# Designing a minibinder against a winged helix-turn-helix protein

Our target is a winged helix-turn-helix domain-containing protein from a Planctomycetaceae bacterium.

Target sequence: MRQTDFADRSRDEQIGAIAGTIWQFLNSNDQVSASKLVKEIEGSRDLIMQGIGWLAREGKLEFIAKQKGKQRQLIRLK

Starting binder: SESPKEVIDKIVDLAAKVSPDPKVLALVKKVAESSAGNVKLLRAFLESLKDPEKAKNFISMAKSALKSDDPAAKELLSSPRFIAAIAALRSQ

Structure prediction before any mutation:
């Protein structure tokens, strides 16, 4: 069911805004899992995943397999 | 025009040039199949993987997701919105 509103902001504007929020979160939290990003960043899950993709396409992210007890993927700024 | 299956097979063939690991290739195939209902997105993803650096980066993301116990790691790779962004396809 779609709620939408009249505001059909450009998807590029929405992506730019959520990408900036994700960048600031990673700048303050070093490296985090995808689940932590989706839990902590305000926005729909799909928009958050699109923001992560935008930062990745701009070459701003690393996806790291770190093992500190358990294997996990972590995401950080380059 | 190509069917989704033919595009998916080409995506997996490009990925196989970067990594022969069957588990990685199975994940790449599953990721592509999650977008089989959107041939425009699948073609954009295929075109992005023709750039060797983008292919290498995607395979690195896939390898790290295979090693994760975080279910969102594989979900991210299968997200149409994530794939559209990395393929530089404007919103879906």
């Amino acid at each position: 069911m779609r709620q939408t509103d009249f505001a059909d902001r450009s998807r590029d504007e929405q992506i730019g805004a959520i990408a900036g929020t994700i960048w600031q979160f990673l700048n303050s939290n070093d490296q985090v899992s995808a689940s932590k990003l989706v839990k902590e960043i305000e926005g729909s899950r799909d928009l958050i995943m699109q923001g992560i993709g935008w930062l990745a396409r701009e070459g701003k992210l690393e996806f790291i397999a770190k093992q500190k007890g358990k294997q996990r993927q972590l995401i950080r700024l380059k | 025009s190509e069917s989704p299956k033919e595009v998916i097979d080409k995506i997996v063939d490009l990925a196989a040039k970067v990594s022969p690991d069957p588990k990685v290739l199975a994940l790449v195939k599953k990721v592509a199949e999650s977008s089989a209902g959107n041939v425009k997105l699948l073609r954009a993803f295929l075109e992005s993987l023709k750039d060797p650096e983008k292919a290498k980066n995607f395979i690195s993301m896939a390898k790290s997701a295979l090693k994760s116990d975080d279910p969102a790691a594989k979900e991210l790779l299968s997200s149409p919105r994530f794939i559209a962004a990395i393929a530089a396809l404007r919103s879906q």

All the structures and effects we discuss are model predictions, untested by experiment.

## Helix 4, the loop and the ends of helix 5

We begin with S68P, in the binder loop between helices 4 and 5, and the modelled interaction gets weaker. The serine rests against target R72 and Q73 and hydrogen-bonds to the Q73 backbone. Proline has no hydroxyl and restricts the loop, either of which could explain why the variant cannot be placed reliably.

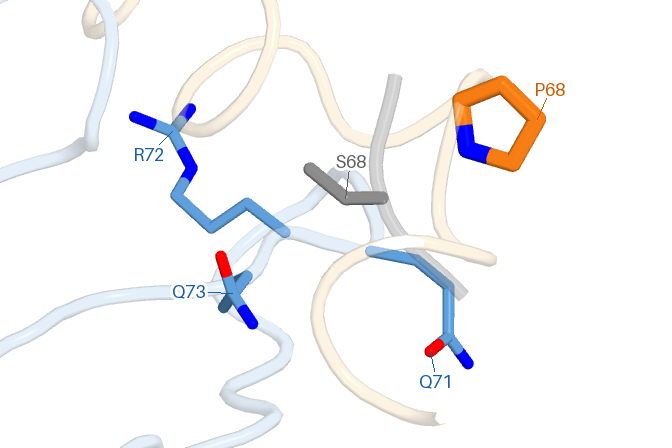
S68P overlaid on the earlier pose near target Q71, R72 and Q73, with the old side chain gray, the new one orange and the target blue. These views use one predicted model apiece and draw its polar contacts as dashes; the text goes by what most predictions agree on, which may be fewer bonds.

Next, A72S/R90K in helix 5 is predicted to bind worse. Binder A72 touches target A34 and S35, while binder R90 forms a salt bridge with target D12. The variant's position is uncertain, and we cannot separate the two mutations.

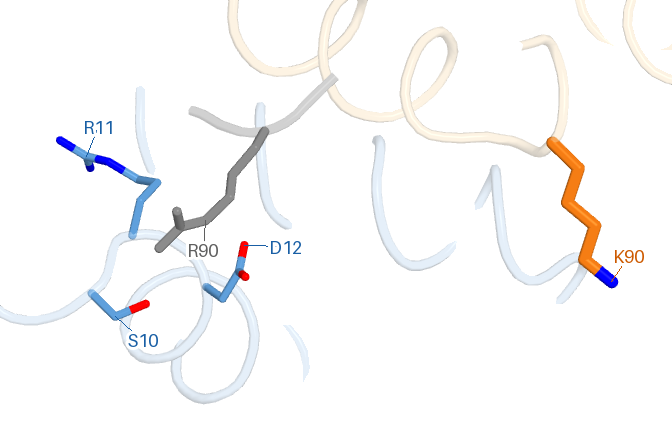
R90K on the earlier pose, beside target S10, R11 and D12.

In helix 4, M61A is disfavored by the calculation. The methionine lies against target F63, and its backbone hydrogen-bonds to target Q73. Alanine keeps the backbone but is probably too short to cover the aromatic ring.

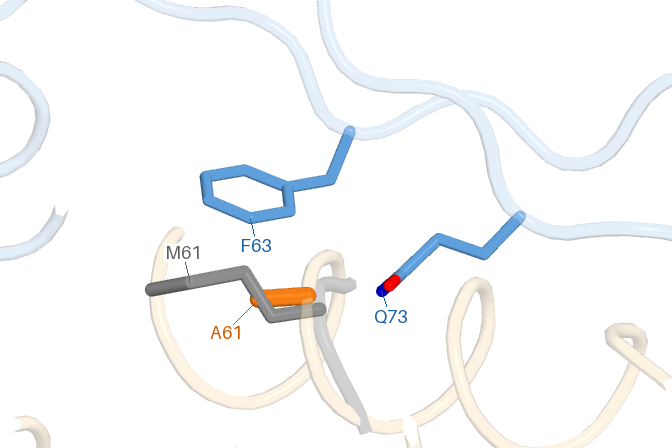
M61A on the earlier pose, with target F63 and Q73.

Back in the loop, D69N is predicted to be damaging. D69 bonds to target Q71 backbone to backbone, which asparagine could also do, so this contact doesn't explain the result. The starting design remains the current lead.

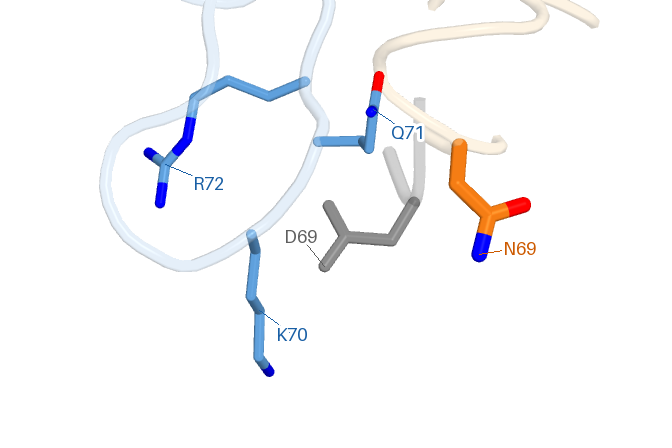
D69N on the earlier pose, near target K70, Q71 and R72.

With A73D, early in helix 5, the modelled interaction gets much stronger. Binder A73 simply touches target Q73; aspartate keeps that contact and adds a hydrogen bond to its backbone, plausibly because a short carboxylate is well suited to accept a bond from a backbone NH.

The binder's loop adjusts too. S68 leaves target Q73 to bond with the backbone of target Q71, and D70 settles against target R72 while losing a bond to the backbone of target S35. We carry A73D forward.

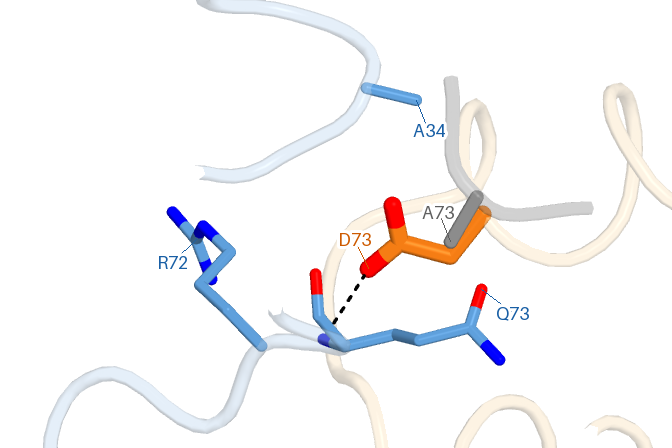
A73D with target A34, R72 and Q73.

## Helix 5 and its neighbors

Our next step, K67A/I83N, is predicted to bind far worse than the current lead. K67, in helix 4, leans on target A65, whereas I83, in helix 5, has no consistent target partner. Together the mutations leave no dependable binding arrangement.

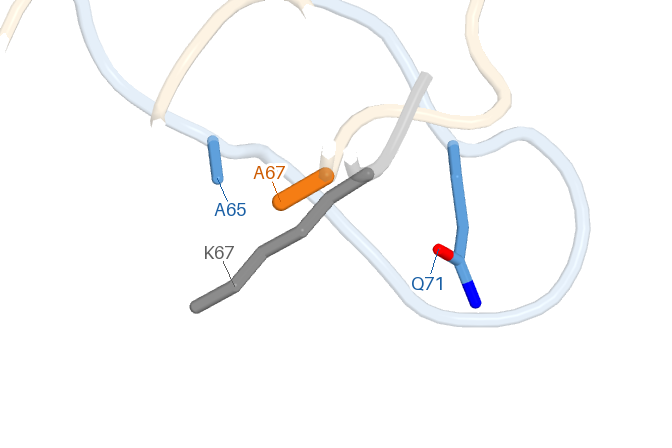
K67A on the earlier pose, near target A65 and Q71.

What about I83N alone? It is strongly disfavored too, so it could account for the previous result without K67A. Target contacts offer no explanation; perhaps replacing a hydrophobic residue with asparagine, a poor helix former, unsettles the binder itself.

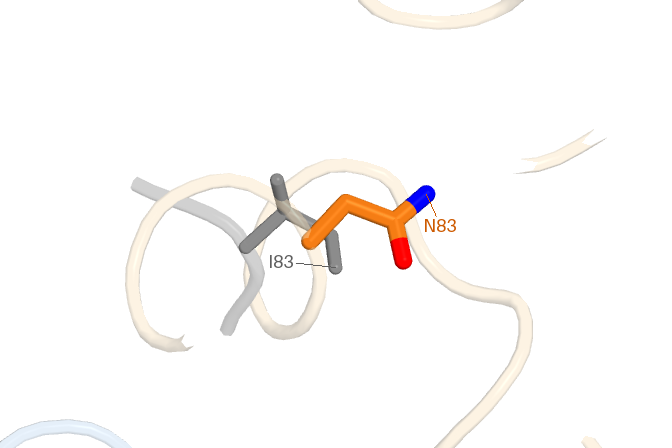
I83N, with no target residue close enough to draw.

S48Y/I83N is also predicted to be very damaging. Binder S48, in helix 3, makes no lasting target contact in the current lead. Since I83N is so costly by itself, we learn little about the tyrosine.

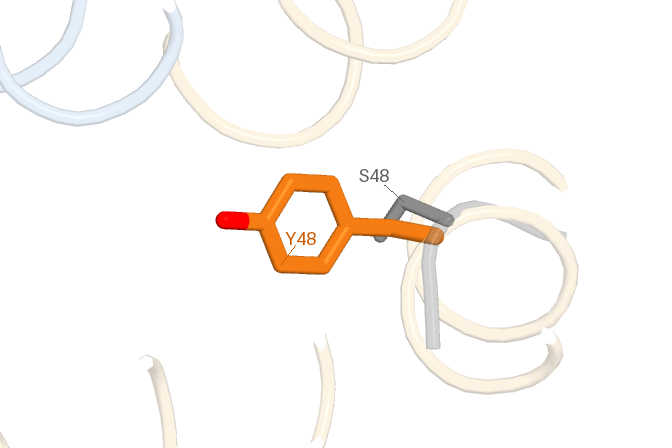
S48Y on the earlier pose, with no target residue close enough to draw.

With D73Y, the modelled interaction gets much weaker. We remove the carboxylate that bonds to the backbone of target Q73, and a bulky ring probably cannot take up the same position.

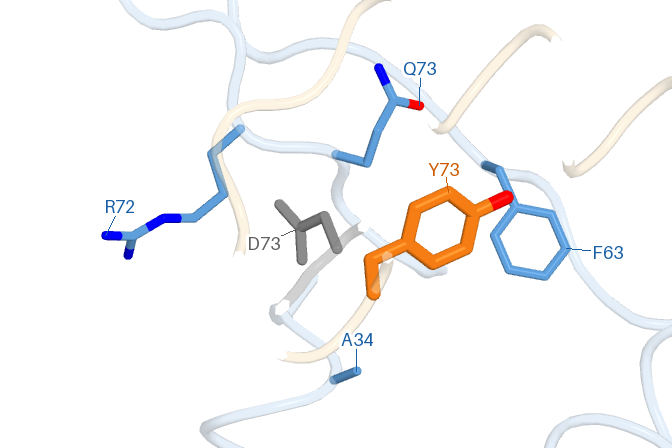
D73Y among target A34, F63, R72 and Q73.

Further along helix 5, F82W is predicted to bind much worse. The phenylalanine sits against target I52 and G53. Glycine lets a ring come close to the target helix, and the larger indole may not fit there.

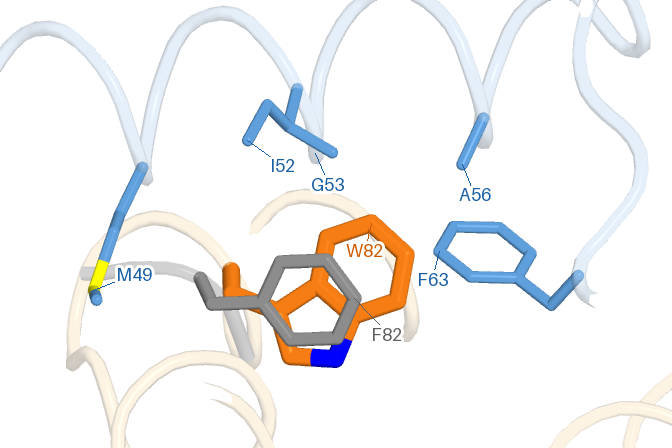
F82W with target M49, I52, G53, A56 and F63.

The loop mutation D70E is strongly disfavored by the calculation. D70 lies against target R72 and forms a salt bridge with it. Glutamate keeps the charge, yet no clear binding mode emerges, suggesting that side-chain length matters here.

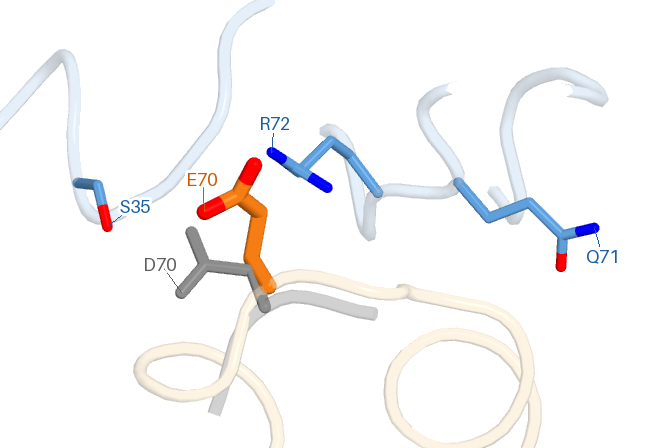
D70E on the earlier pose, beside target S35, Q71 and R72.

A85Y/R90K, in helix 5, makes the modelled interaction far weaker. Binder A85 tucks against target Q50 and G53, while R90 has no regular partner in this lead. Crowding by tyrosine is a reasonable guess, though this step doesn't isolate it.

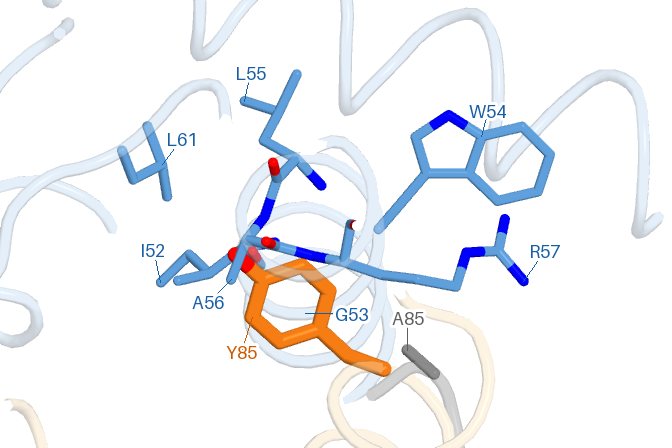
A85Y on the earlier pose, near target G53, W54, A56 and R57.

Now take S79Y/P80H, also in helix 5, which is predicted to bind far better. S79 only grazes target M49, but Y79 lies across target D46, M49 and Q50 and hydrogen-bonds to D46. P80 has no persistent target contact, whereas H80 meets target A56 and R57. The rings probably help by covering more of the target helix, although we cannot divide the credit.

The whole binder shifts. Its S64 gains contact with target F63 and its E75 with target M49, while its K54 approaches the similarly charged target R57. In exchange, binder M61, S64 and R81 lose contacts with target Q73, A65 and D46, respectively. Both mutations join A73D in the current lead.

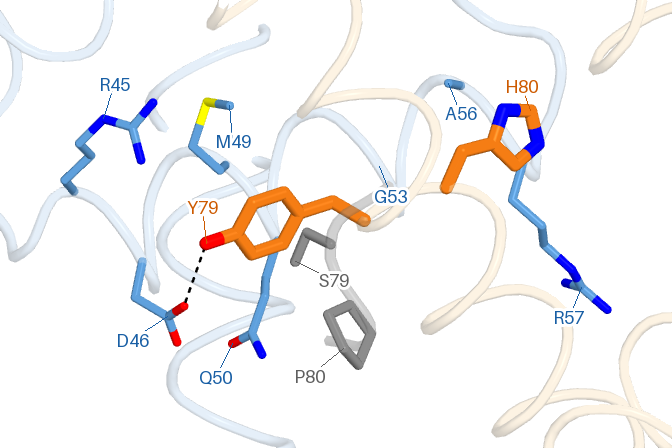
S79Y/P80H with the old binder laid onto the new pose, near target D46, M49, Q50, A56 and R57.

## Around target M49, R57 and Q73

D73A/L76F, in helix 5, is predicted to be highly damaging. Alanine cannot make the aspartate's bond to the target Q73 backbone. Phenylalanine may also crowd the spot where binder L76 nestles against target A34, M49 and I52, but undoing A73D could be enough by itself.

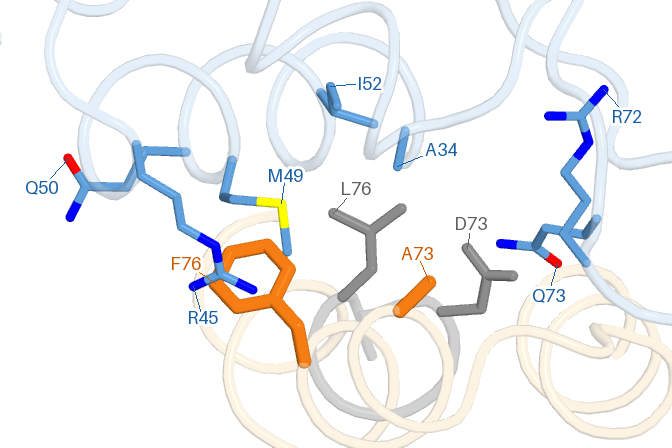
D73A/L76F on the earlier pose, with target A34, M49, I52 and Q73.

With K54Q/L76M, the modelled interaction again gets much weaker. In helix 4, Q54 stays against target R57, removes the like-charge pairing and bonds to the R57 backbone. Binder M76 keeps target M49 and I52 but loses A34, and binder I83 gains target Q50. Much of that sounds helpful, so the contacts explain the result poorly. Leucine's branched shape may matter, but neither mutation is tried alone.

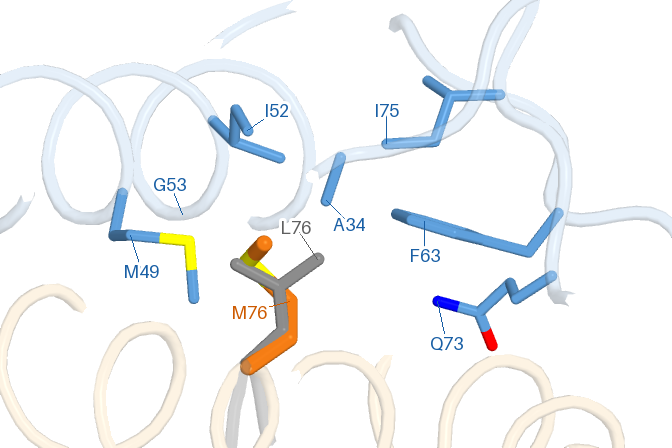
L76M among target A34, M49, I52 and F63.

The calculation strongly disfavors E75F/I83H, in helix 5. Binder E75 forms a salt bridge with target R45 and touches M49. In the shifted pose, binder I83 fits against target I15, G53, W54 and R57. Phenylalanine cannot keep the salt bridge, and histidine brings a polar ring to a largely nonpolar patch; either could be responsible.

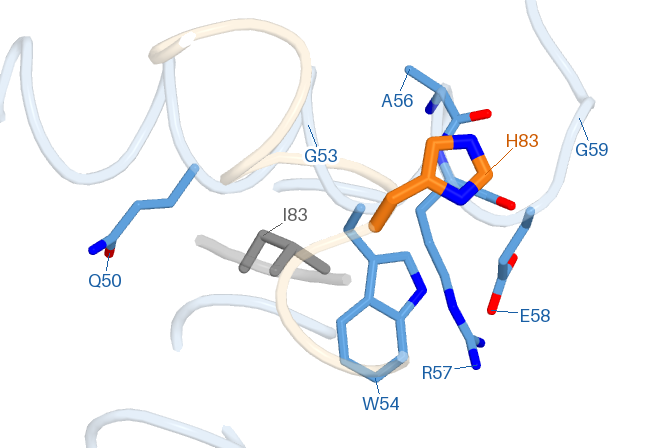
I83H on the earlier pose, near target Q50, G53, W54 and R57.

D73N is predicted to bind far worse. Asparagine is about the size of the aspartate that bonds to the target Q73 backbone, but it is neutral and swaps an acceptor oxygen for a donor group. Alongside alanine and tyrosine, it suggests that this site needs the carboxylate.

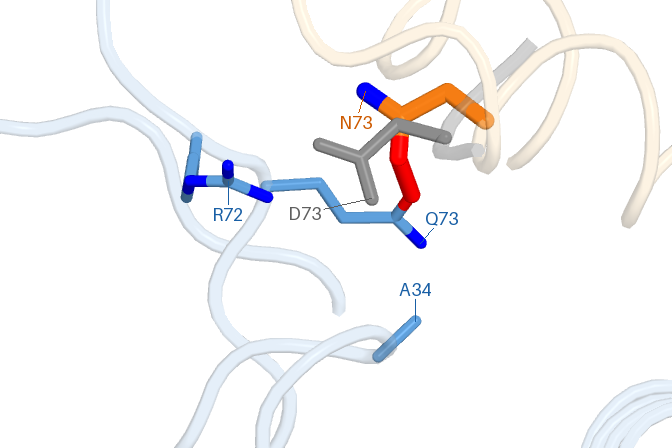
D73N beside target A34, R72 and Q73.

S48Y, now on its own, is predicted to be advantageous. Where serine has no steady partner, tyrosine reaches from helix 3 to target R57, and an aromatic face plausibly suits arginine's long, flat-ended side chain. Binder N57 also gains a hydrogen bond to target K78, and binder K54 no longer holds its charge close to target R57. We keep this mutation, whose earlier appearance came with I83N and before the pose shifted.

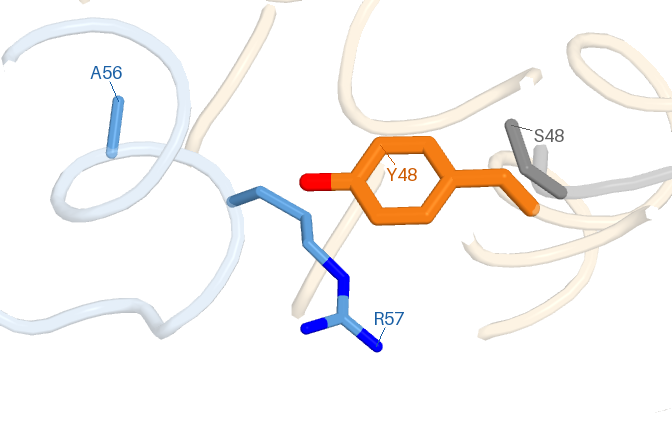
S48Y with target A56 and R57.

## The interface as a whole

Our best design carries S48Y/A73D/S79Y/P80H. It is predicted to bind far better than the start, with a confidently modelled interface.

Final binder: SESPKEVIDKIVDLAAKVSPDPKVLALVKKVAESSAGNVKLLRAFLEYLKDPEKAKNFISMAKSALKSDDPADKELLSYHRFIAAIAALRSQ

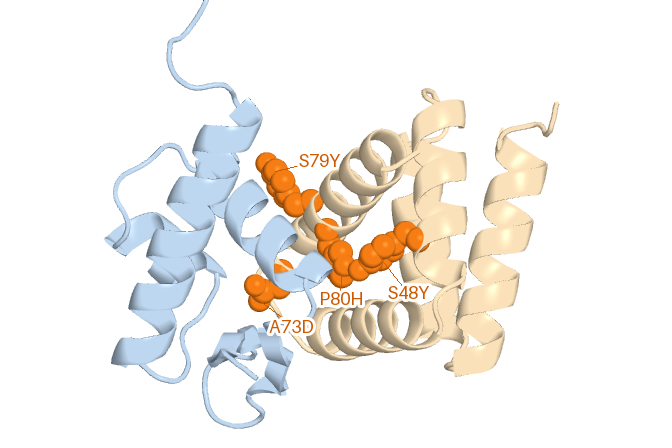
The final complex, with the target pale blue, the binder pale orange and the side chains that differ from the start as orange spheres.

So what does this target want? Along its strands, the predictions favor aspartate at binder position 73, bonded to the target Q73 backbone, and a long hydrophobic side chain at 61 against target F63. In the binder loop beside target Q71 and R72, they prefer S68, D69 and D70 to the replacements tried.

Along the target's helices, they favor the binder's Y79 and H80 as a pair, with Y48 also reaching target R57. The favored design keeps branched hydrophobic residues, L76 against target M49 and I52, and I83 against target G53 and W54. Salt bridges join binder E75 to target R45 and binder R90 to target D12.

The predictions argue against proline at binder position 68, polar residues at 83 and, at least in the earlier pose, a larger ring at 82. They also caution against assuming that a similar side chain will do: both D70E and D73N are strongly disfavored.